A nanobody against a permease from Paenibacillus thiaminolyticus

A tyrosine, with its broad ring and polar tip, sits in a loop at the chosen site on a permease from Paenibacillus thiaminolyticus. The site also includes short strands, further loops and part of a helix. The binder is a 113-residue nanobody, numbered sequentially rather than by an antibody scheme. All structures and outcomes here are a model's predictions, and none has been measured.

Target sequence: MSISKTEPEEIEIYNVNSMSMNSGEEDRLLVVLTEPIHLRTIDEAISSARPVEGVAKVAQPHFRIHYNNTNYYVWLSKDEQYGAFMNADQSHTLYSLSDRSINQLQELFNDLHLWREPAGSGTGGGS

Starting nanobody: QVQLQESGGGLVQPGGSLRLSCAASGTTSKLGYMGWYRQAPGKERELVASILSPEITSYAESVEGRFTISRDNVKNTLYLQMNSLKPEDTAMYYCRDRFTGSWGQGTQVTVSS

Predicted starting complex, target first:
């Protein structure tokens, strides 16, 4: 079994700054992952994802993951079964996460408290 | 076990519009990663549009700008709005639920003078 010789020793997860009322600040670092199980979860999510064919239309991502000198924009729902990412430097292809990886990432984000607090959003009109 | 039923197909002139619907029933599963596919005679079934979430959609290049995928989670229904239809859009259209792998029965769209 070959392990990547460039496997990262740490992975950074950021909250993406949408250029909102946050004074134009850079993306906010949420966590630096160093535990092998966490690193493997991210690595498997990226490596097992499948390209979504066609021309993708996406809203502003909420997360950015810095993995192996590459930045990925990430869409991940706390409560729904979807997840996707796009290479920030080569944003021609959207990748969909496997169901397994969505579950594992949701657990990781729950355990590390990475979600934005949903309280105060105030609207239920989107269903 | 999810059951999918397409409707809304028919015969339309070039430049016309149709709206396809795909009603989901059976279990109480919410609509998730859904897609519309089409198959013309003698061709492989191909993706037309997919929706991962209300904010994440994808389209075949041949339909981008003309077709719009959407869903209504209250009615458990997937939609495909098809505008500026061309004869090349003639095909059997199928909806698919990626979580269950289920396909609908299909609805025929024919674009002809």
């Amino acid at each position: 079994m070959s392990i990547s010789k460039t496997e990262p020793e740490e992975i950074e997860i950021y909250n993406v700054n949408s250029m909102s009322m946050n004074s134009g600040e850079e993306d906010r670092l949420l966590v630096v992952l160093t535990e092998p199980i966490h690193l493997r979860t991210i690595d498997e999510a990226i490596s097992s994802a499948r390209p979504v064919e066609g021309v993708a239309k996406v809203a502003q991502p909420h997360f950015r993951i810095h993995y192996n000198n590459t930045n990925y924009y990430v869409w991940l729902s706390k409560d729904e079964q979807y997840g996707a990412f796009m290479n920030a430097d080569q944003s021609h292809t959207l990748y969909s996460l496997s169901d397994r990886s969505i579950n594992q990432l949701q657990e990781l984000f729950n355990d590390l408290h990475l979600w934005r607090e949903p309280a105060g959003s105030g609207t239920g009109g989107g269903s | 076990q999810v059951q999918l039923q397409e409707s809304g197909g028919g015969l339309v002139q070039p430049g016309g519009s149709l709206r396809l619907s795909c009603a989901a029933s059976g279990t109480t599963s919410k609509l998730g990663y859904m897609g519309w596919y089409r198959q013309a005679p003698g061709k492989e079934r191909e993706l037309v549009a997919s929706i991962l979430s209300p904010e994440i959609t994808s389209y075949a290049e041949s339909v981008e700008g003309r077709f719009t995928i959407s869903r209504d989670n209250v009615k458990n229904t997937l939609y495909l709005q098809m505008n500026s239809l061309k004869p090349e859009d003639t095909a059997m259209y199928y909806c698919r639920d990626r979580f269950t792998g289920s396909w609908g029965q299909g609805t025929q769209v024919t674009v002809s003078s």

Initially, the binder's CDR2 loop runs alongside a target strand, with Tyr59, Thr57 and Glu55 making backbone hydrogen bonds to target Val55, Lys57 and Ala59, respectively. Binder Ser53 and Ile56 rest against the loop tyrosine, target Tyr82. Every mutation is in the binder, and each mutant is made from and compared with the running best, at first the starting design.

1. Ser53 to Tyr, in CDR2, sharply decreases predicted affinity. The serine lies against target Tyr82, whereas the mutant has no reliable placement on the target. A large ring probably cannot fit the space that serine occupies.

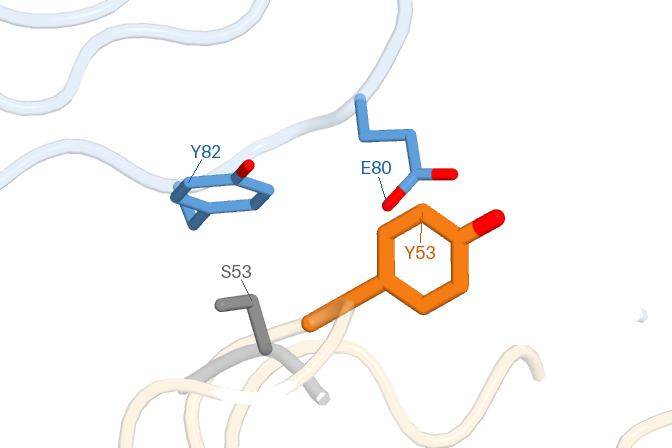
Ser53 to Tyr, overlaid on the earlier pose near target Glu80 and Tyr82, with the old side chain gray, the new one orange and target residues blue. The close-ups each come from a single predicted structure, whose polar contacts are dashed; the discussion ignores those that don't recur across predictions.

2. Leu52 to Val, also in CDR2, ranks far lower. Leucine only grazes target Tyr82, Gly83, Ala84 and Ser96, yet with valine the model cannot settle on a complex. The shorter side chain may leave this patch underfilled.

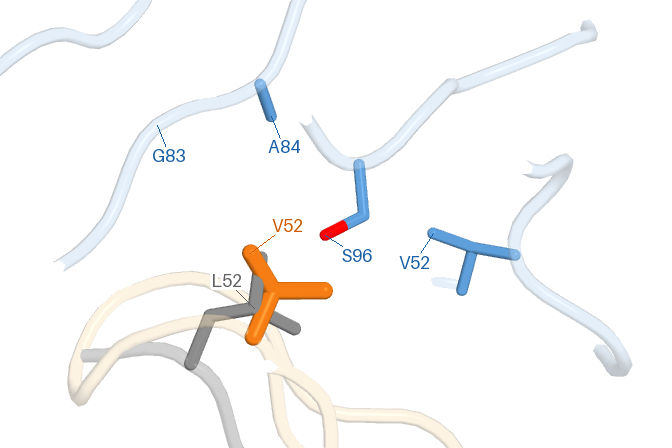
Leu52 to Val, beside target Val52, Gly83, Ala84 and Ser96.

3. Tyr33 to Asp, in CDR1, leaves predicted affinity about the same and is not kept. The ring brushes target Val52 and Ser96, while aspartate makes no consistent contact. Those light contacts appear to contribute little.

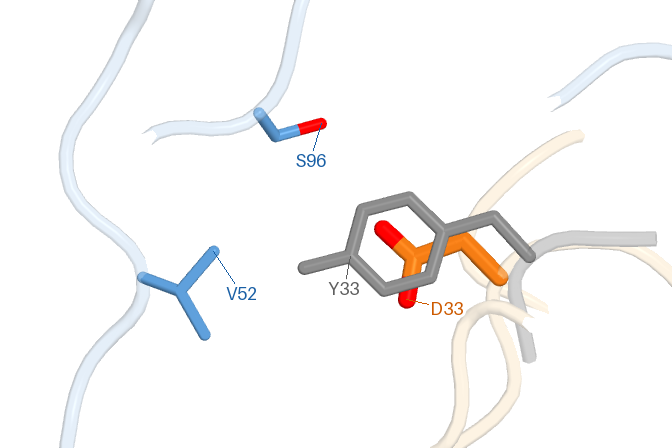
Tyr33 to Asp, near target Val52 and Ser96.

4. Glu55 to Asp, in CDR2, underperforms in silico. Glutamate lies against target Ala59 and shares a backbone hydrogen bond with it, but the mutant's placement is uncertain. Since charge and backbone atoms are preserved, the missing methylene may matter for packing or loop shape.

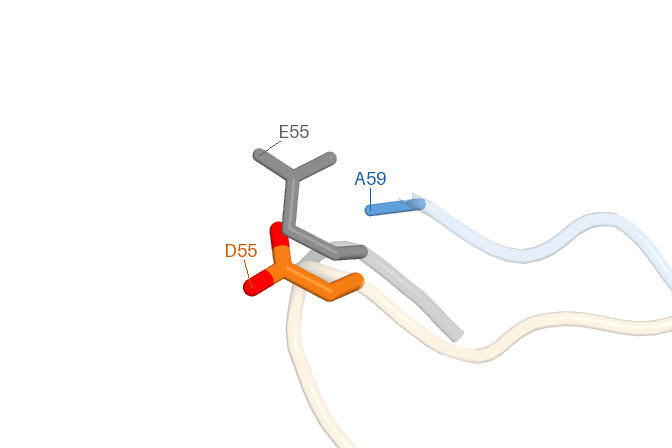
Glu55 to Asp, next to target Ala59.

5. Tyr59 to Lys, in CDR2, ranks about level with the running best and is set aside. The backbone bond to target Val55 survives, but packing on target Lys57 goes. Elsewhere, binder Ile56 leaves target Tyr82 and binder Glu64 leaves target Val55. Binder Arg71 gains a salt bridge to target Glu80, while binder Lys30 and Tyr33 meet target Asp79 and Ser96. These gains and losses may cancel.

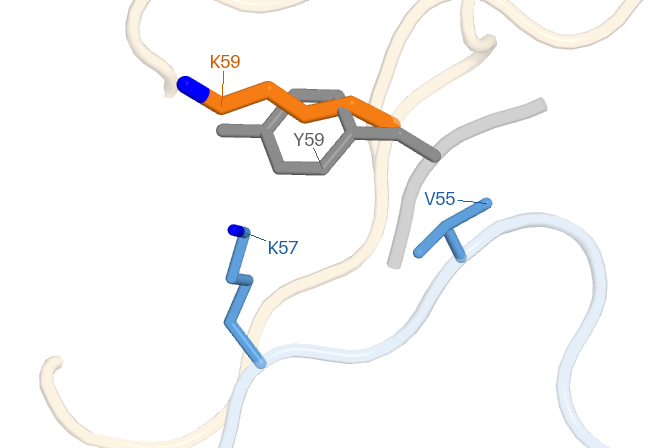
Tyr59 to Lys, alongside target Val55 and Lys57.

6. Leu52 to Ile increases predicted affinity and becomes the running best. Isoleucine packs on target Tyr82, which leucine only skims, although binder Ile56 loses its contact with that ring. Isoleucine branches near the backbone like valine but has one more carbon, so the site seems to favor this combination of shape and nonpolar bulk.

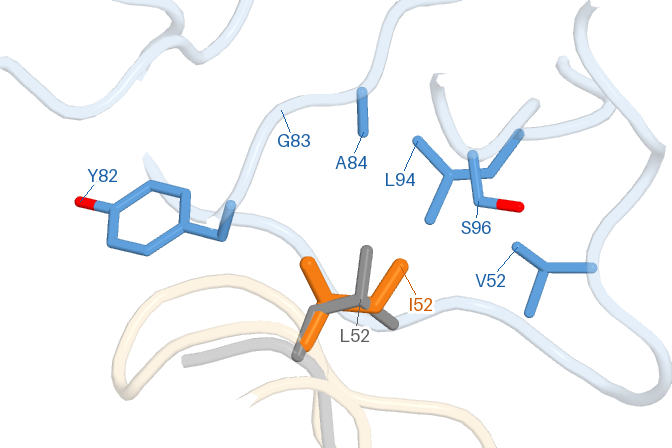
Leu52 to Ile, among target Val52, Tyr82, Gly83, Ala84, Leu94 and Ser96.

7. Ser50 to Pro with Ser58 to Tyr, both in CDR2, is far less likely to bind, by the model. Ser50 lightly touches target Val52 and Ser58 hydrogen-bonds to the backbone of target Glu53, but the mutant has no dependable pose. Proline could distort the binder's backbone, or tyrosine could crowd the target, and the two effects cannot be separated.

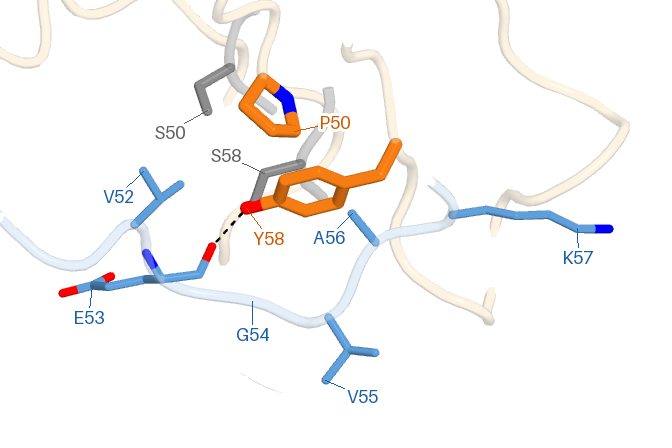
Ser50 to Pro and Ser58 to Tyr, facing target Val52 through Lys57.

8. Gly32 to Lys, in CDR1, causes a large decrease in predicted affinity. Glycine has no stable contact with the target, and with lysine the complex is no longer confidently placed. The contacts do not explain this result.

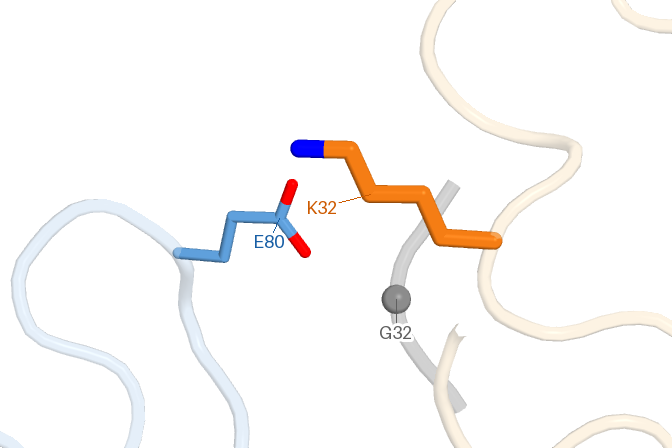
Gly32 to Lys, near target Glu80.

9. Tyr59 to His outperforms the running best in silico and replaces it. Histidine keeps the backbone pairing with target Val55 and the packing on target Lys57, while adding packing on Val55 and another hydrogen bond to its backbone. The compact polar ring seems to suit this strand edge better than tyrosine or lysine. The gain comes even though binder Glu64, in the framework, loses its packing and salt bridge with target Lys57.

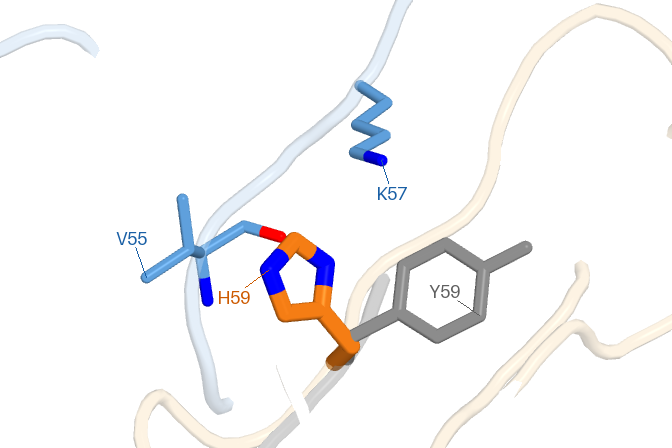
Tyr59 to His, against target Val55 and Lys57.

10. Ser53 to Trp with Ile56 to Trp, both in CDR2, ranks far below the running best. The original residues rest on target Tyr82 and Trp75, respectively, and the mutant finds no convincing pose. Crowding is plausible, as with tyrosine at binder position 53, but either tryptophan could be responsible.

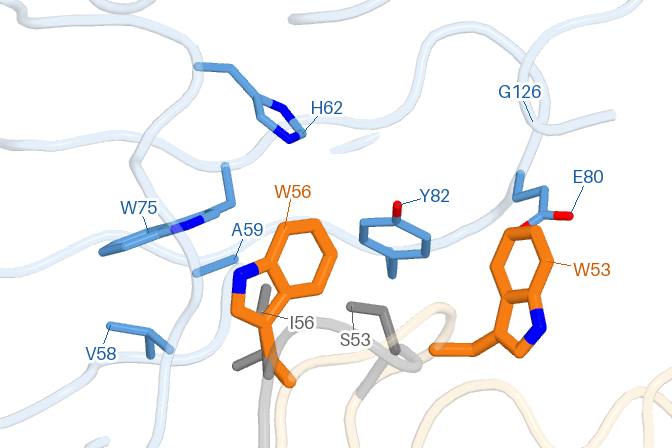
Ser53 to Trp and Ile56 to Trp, overlaid on the earlier pose among target residues including His62, Trp75, Glu80 and Tyr82.

11. Tyr33 to Trp with Ile56 to Val lowers predicted affinity. Tryptophan extends the contact with target Ser96 to target Arg50 and Val52, while valine keeps target Trp75 and adds target Leu94. Binder Thr57 gains a hydrogen bond to the backbone of target Lys57, but binder His59 stops packing on that lysine. That loss may contribute, though neither mutation is tested alone. Touching more of the target does not ensure a higher rank.

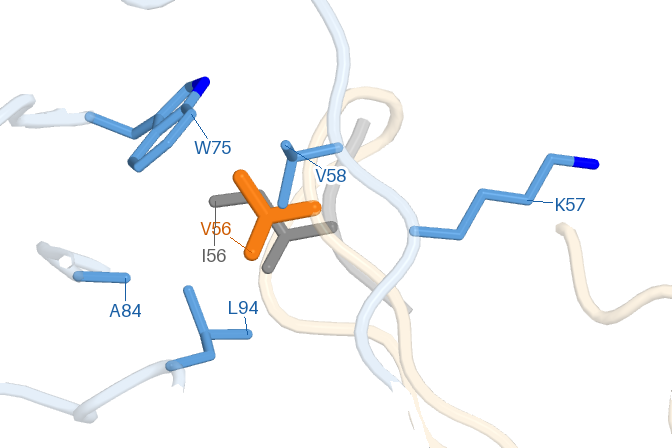
Ile56 to Val, among target Lys57, Val58, Trp75, Ala84 and Leu94.

12. Ser58 to Ala with Arg98 to Glu, the latter in CDR3, ranks higher, and both are carried forward. Alanine gives up the hydrogen bond to the backbone of target Glu53 and only brushes target Val52, Glu53, Val55 and Ala56. Arginine's faint contact with target Glu53 disappears, as does a hydrogen bond from binder Glu55 to target His62. The contacts offer no clear reason for the gain. Alanine may suit its largely nonpolar neighbors, but neither mutation can be credited separately.

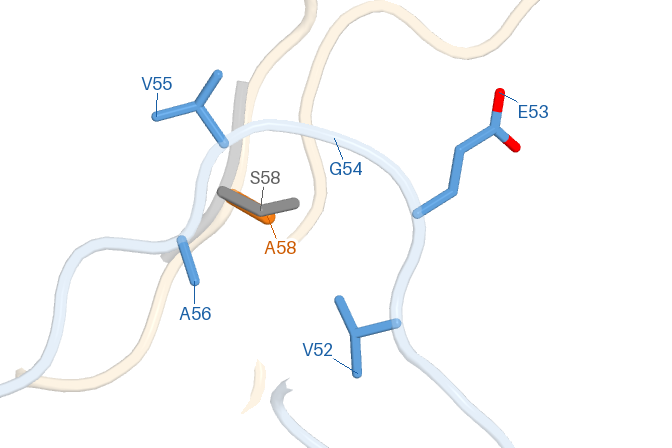
Ser58 to Ala, facing target Val52, Glu53, Gly54, Val55 and Ala56.

13. Tyr33 to Phe with Ser53 to Ile is less likely to bind, by the model. The new side chains keep the same partners, target Ser96 and Tyr82, respectively. Binder Glu61 gains contact with target Val55, but binder Ile52 loses its packing on target Ser96. Added bulk at position 53 may displace its neighbor, although the loss of the hydroxyl at position 33 could also matter.

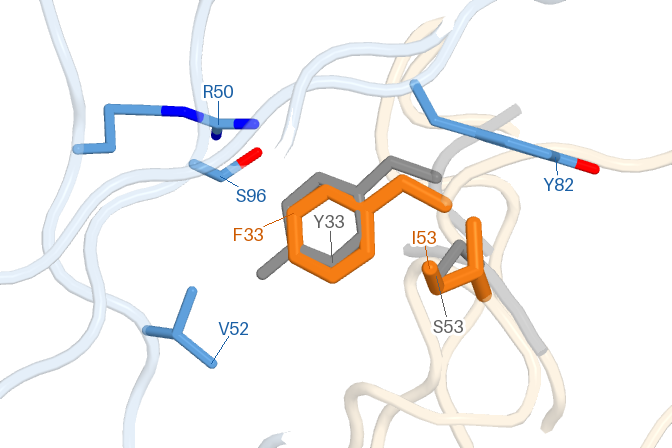
Tyr33 to Phe and Ser53 to Ile, near target Arg50, Val52, Tyr82 and Ser96.

14. Gly32 to His makes no appreciable difference to predicted affinity and is not retained. Histidine packs on target Gln81, which glycine now just reaches. The position can evidently hold a sizeable side chain, so the lysine result probably reflects that residue's charge or shape rather than a need for glycine.

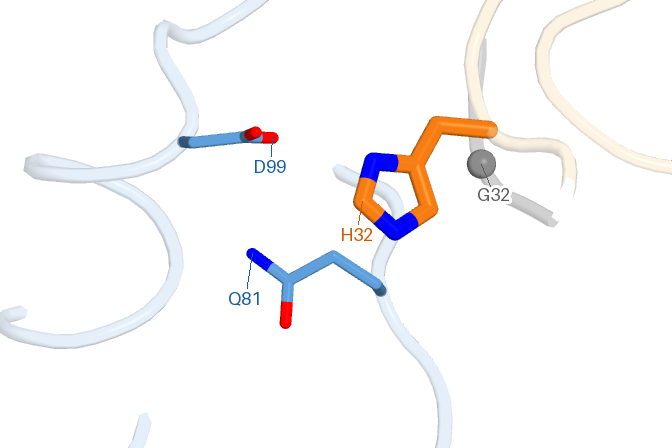
Gly32 to His, near target Gln81 and Asp99.

15. Gly32 to Leu with Ile52 to Ser underperforms by a wide margin in silico. The running best has Ile52 against target Tyr82 and Ser96, and Gly32 grazing target Gln81, whereas the mutant has no trustworthy placement. Losing nonpolar bulk at position 52 would agree with the valine result, but the leucine may share responsibility.

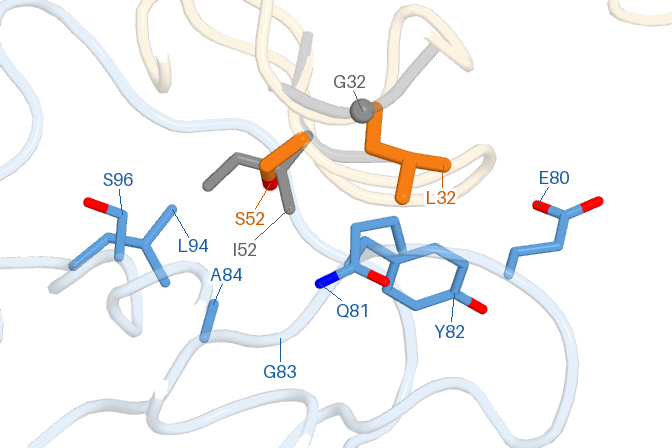
Gly32 to Leu and Ile52 to Ser, overlaid on the earlier pose near target Glu80 through Ala84, Leu94 and Ser96.

16. Ile56 to Thr with Phe99 to Tyr, the latter in CDR3, decreases predicted affinity. Threonine trades target Trp75 for target Leu94. Tyrosine stays on target Asp99 and hydrogen-bonds to the backbone of target Leu97, but loses target Ile102. Binder Ile52 and Glu61 pick up target Ala84 and Val55, respectively. Both mutations add polarity and give up a hydrophobic partner, which may outweigh the new contacts, though their shares are unknown.

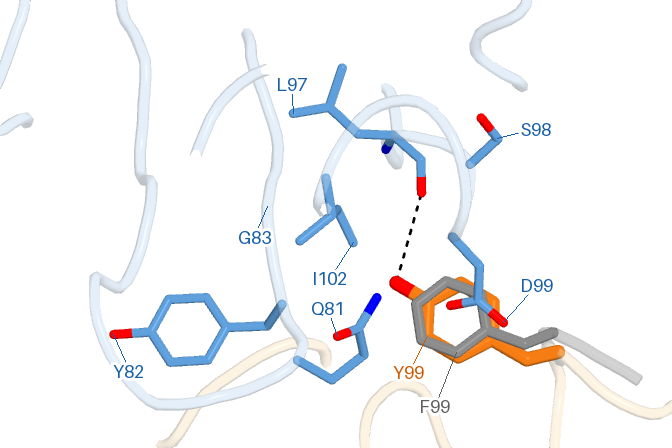
Phe99 to Tyr, among target residues including Tyr82, Leu97, Asp99 and Ile102.

The best design overall is mutant 12, which carries Leu52 to Ile, Ser58 to Ala, Tyr59 to His and Arg98 to Glu. It ranks far higher than the start, and its interface is confidently predicted.

Final nanobody: QVQLQESGGGLVQPGGSLRLSCAASGTTSKLGYMGWYRQAPGKERELVASIISPEITAHAESVEGRFTISRDNVKNTLYLQMNSLKPEDTAMYYCRDEFTGSWGQGTQVTVSS

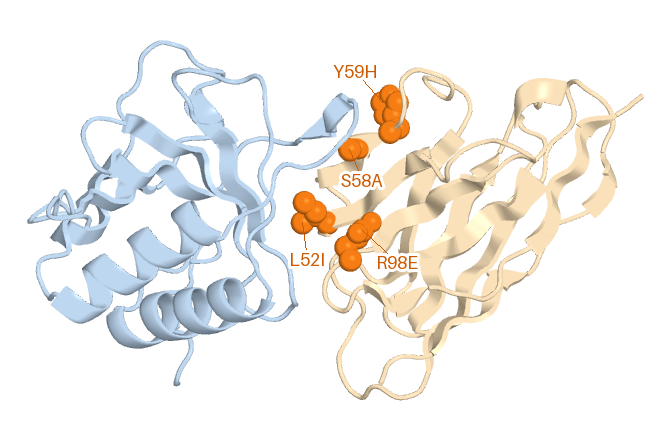
The final complex, with the target pale blue, the binder pale orange and side chains that differ from the start as orange spheres.

The predictions favor a binder whose CDR2 pairs, backbone to backbone, with target Val55, Lys57 and Ala59. Along this edge they prefer a compact polar ring, histidine, at binder position 59, and glutamate over aspartate at 55. Against target Tyr82 they favor isoleucine at binder position 52, with a small serine beside it at 53. Hydrophobic Ile56 on target Trp75, Phe99 on the target helix at Asp99 and Ile102, and framework Leu47 on target Glu53 complete the main contacts, although the first two are varied only in pairs and the last not at all. Ala58 and Glu98 are supported only together, and extra contact at binder positions 32 and 33 brings no evident benefit. The model argues against shortening binder residue 52, placing a large ring at 53 or putting lysine at 32, and more tentatively against polar replacements at 56 and 99.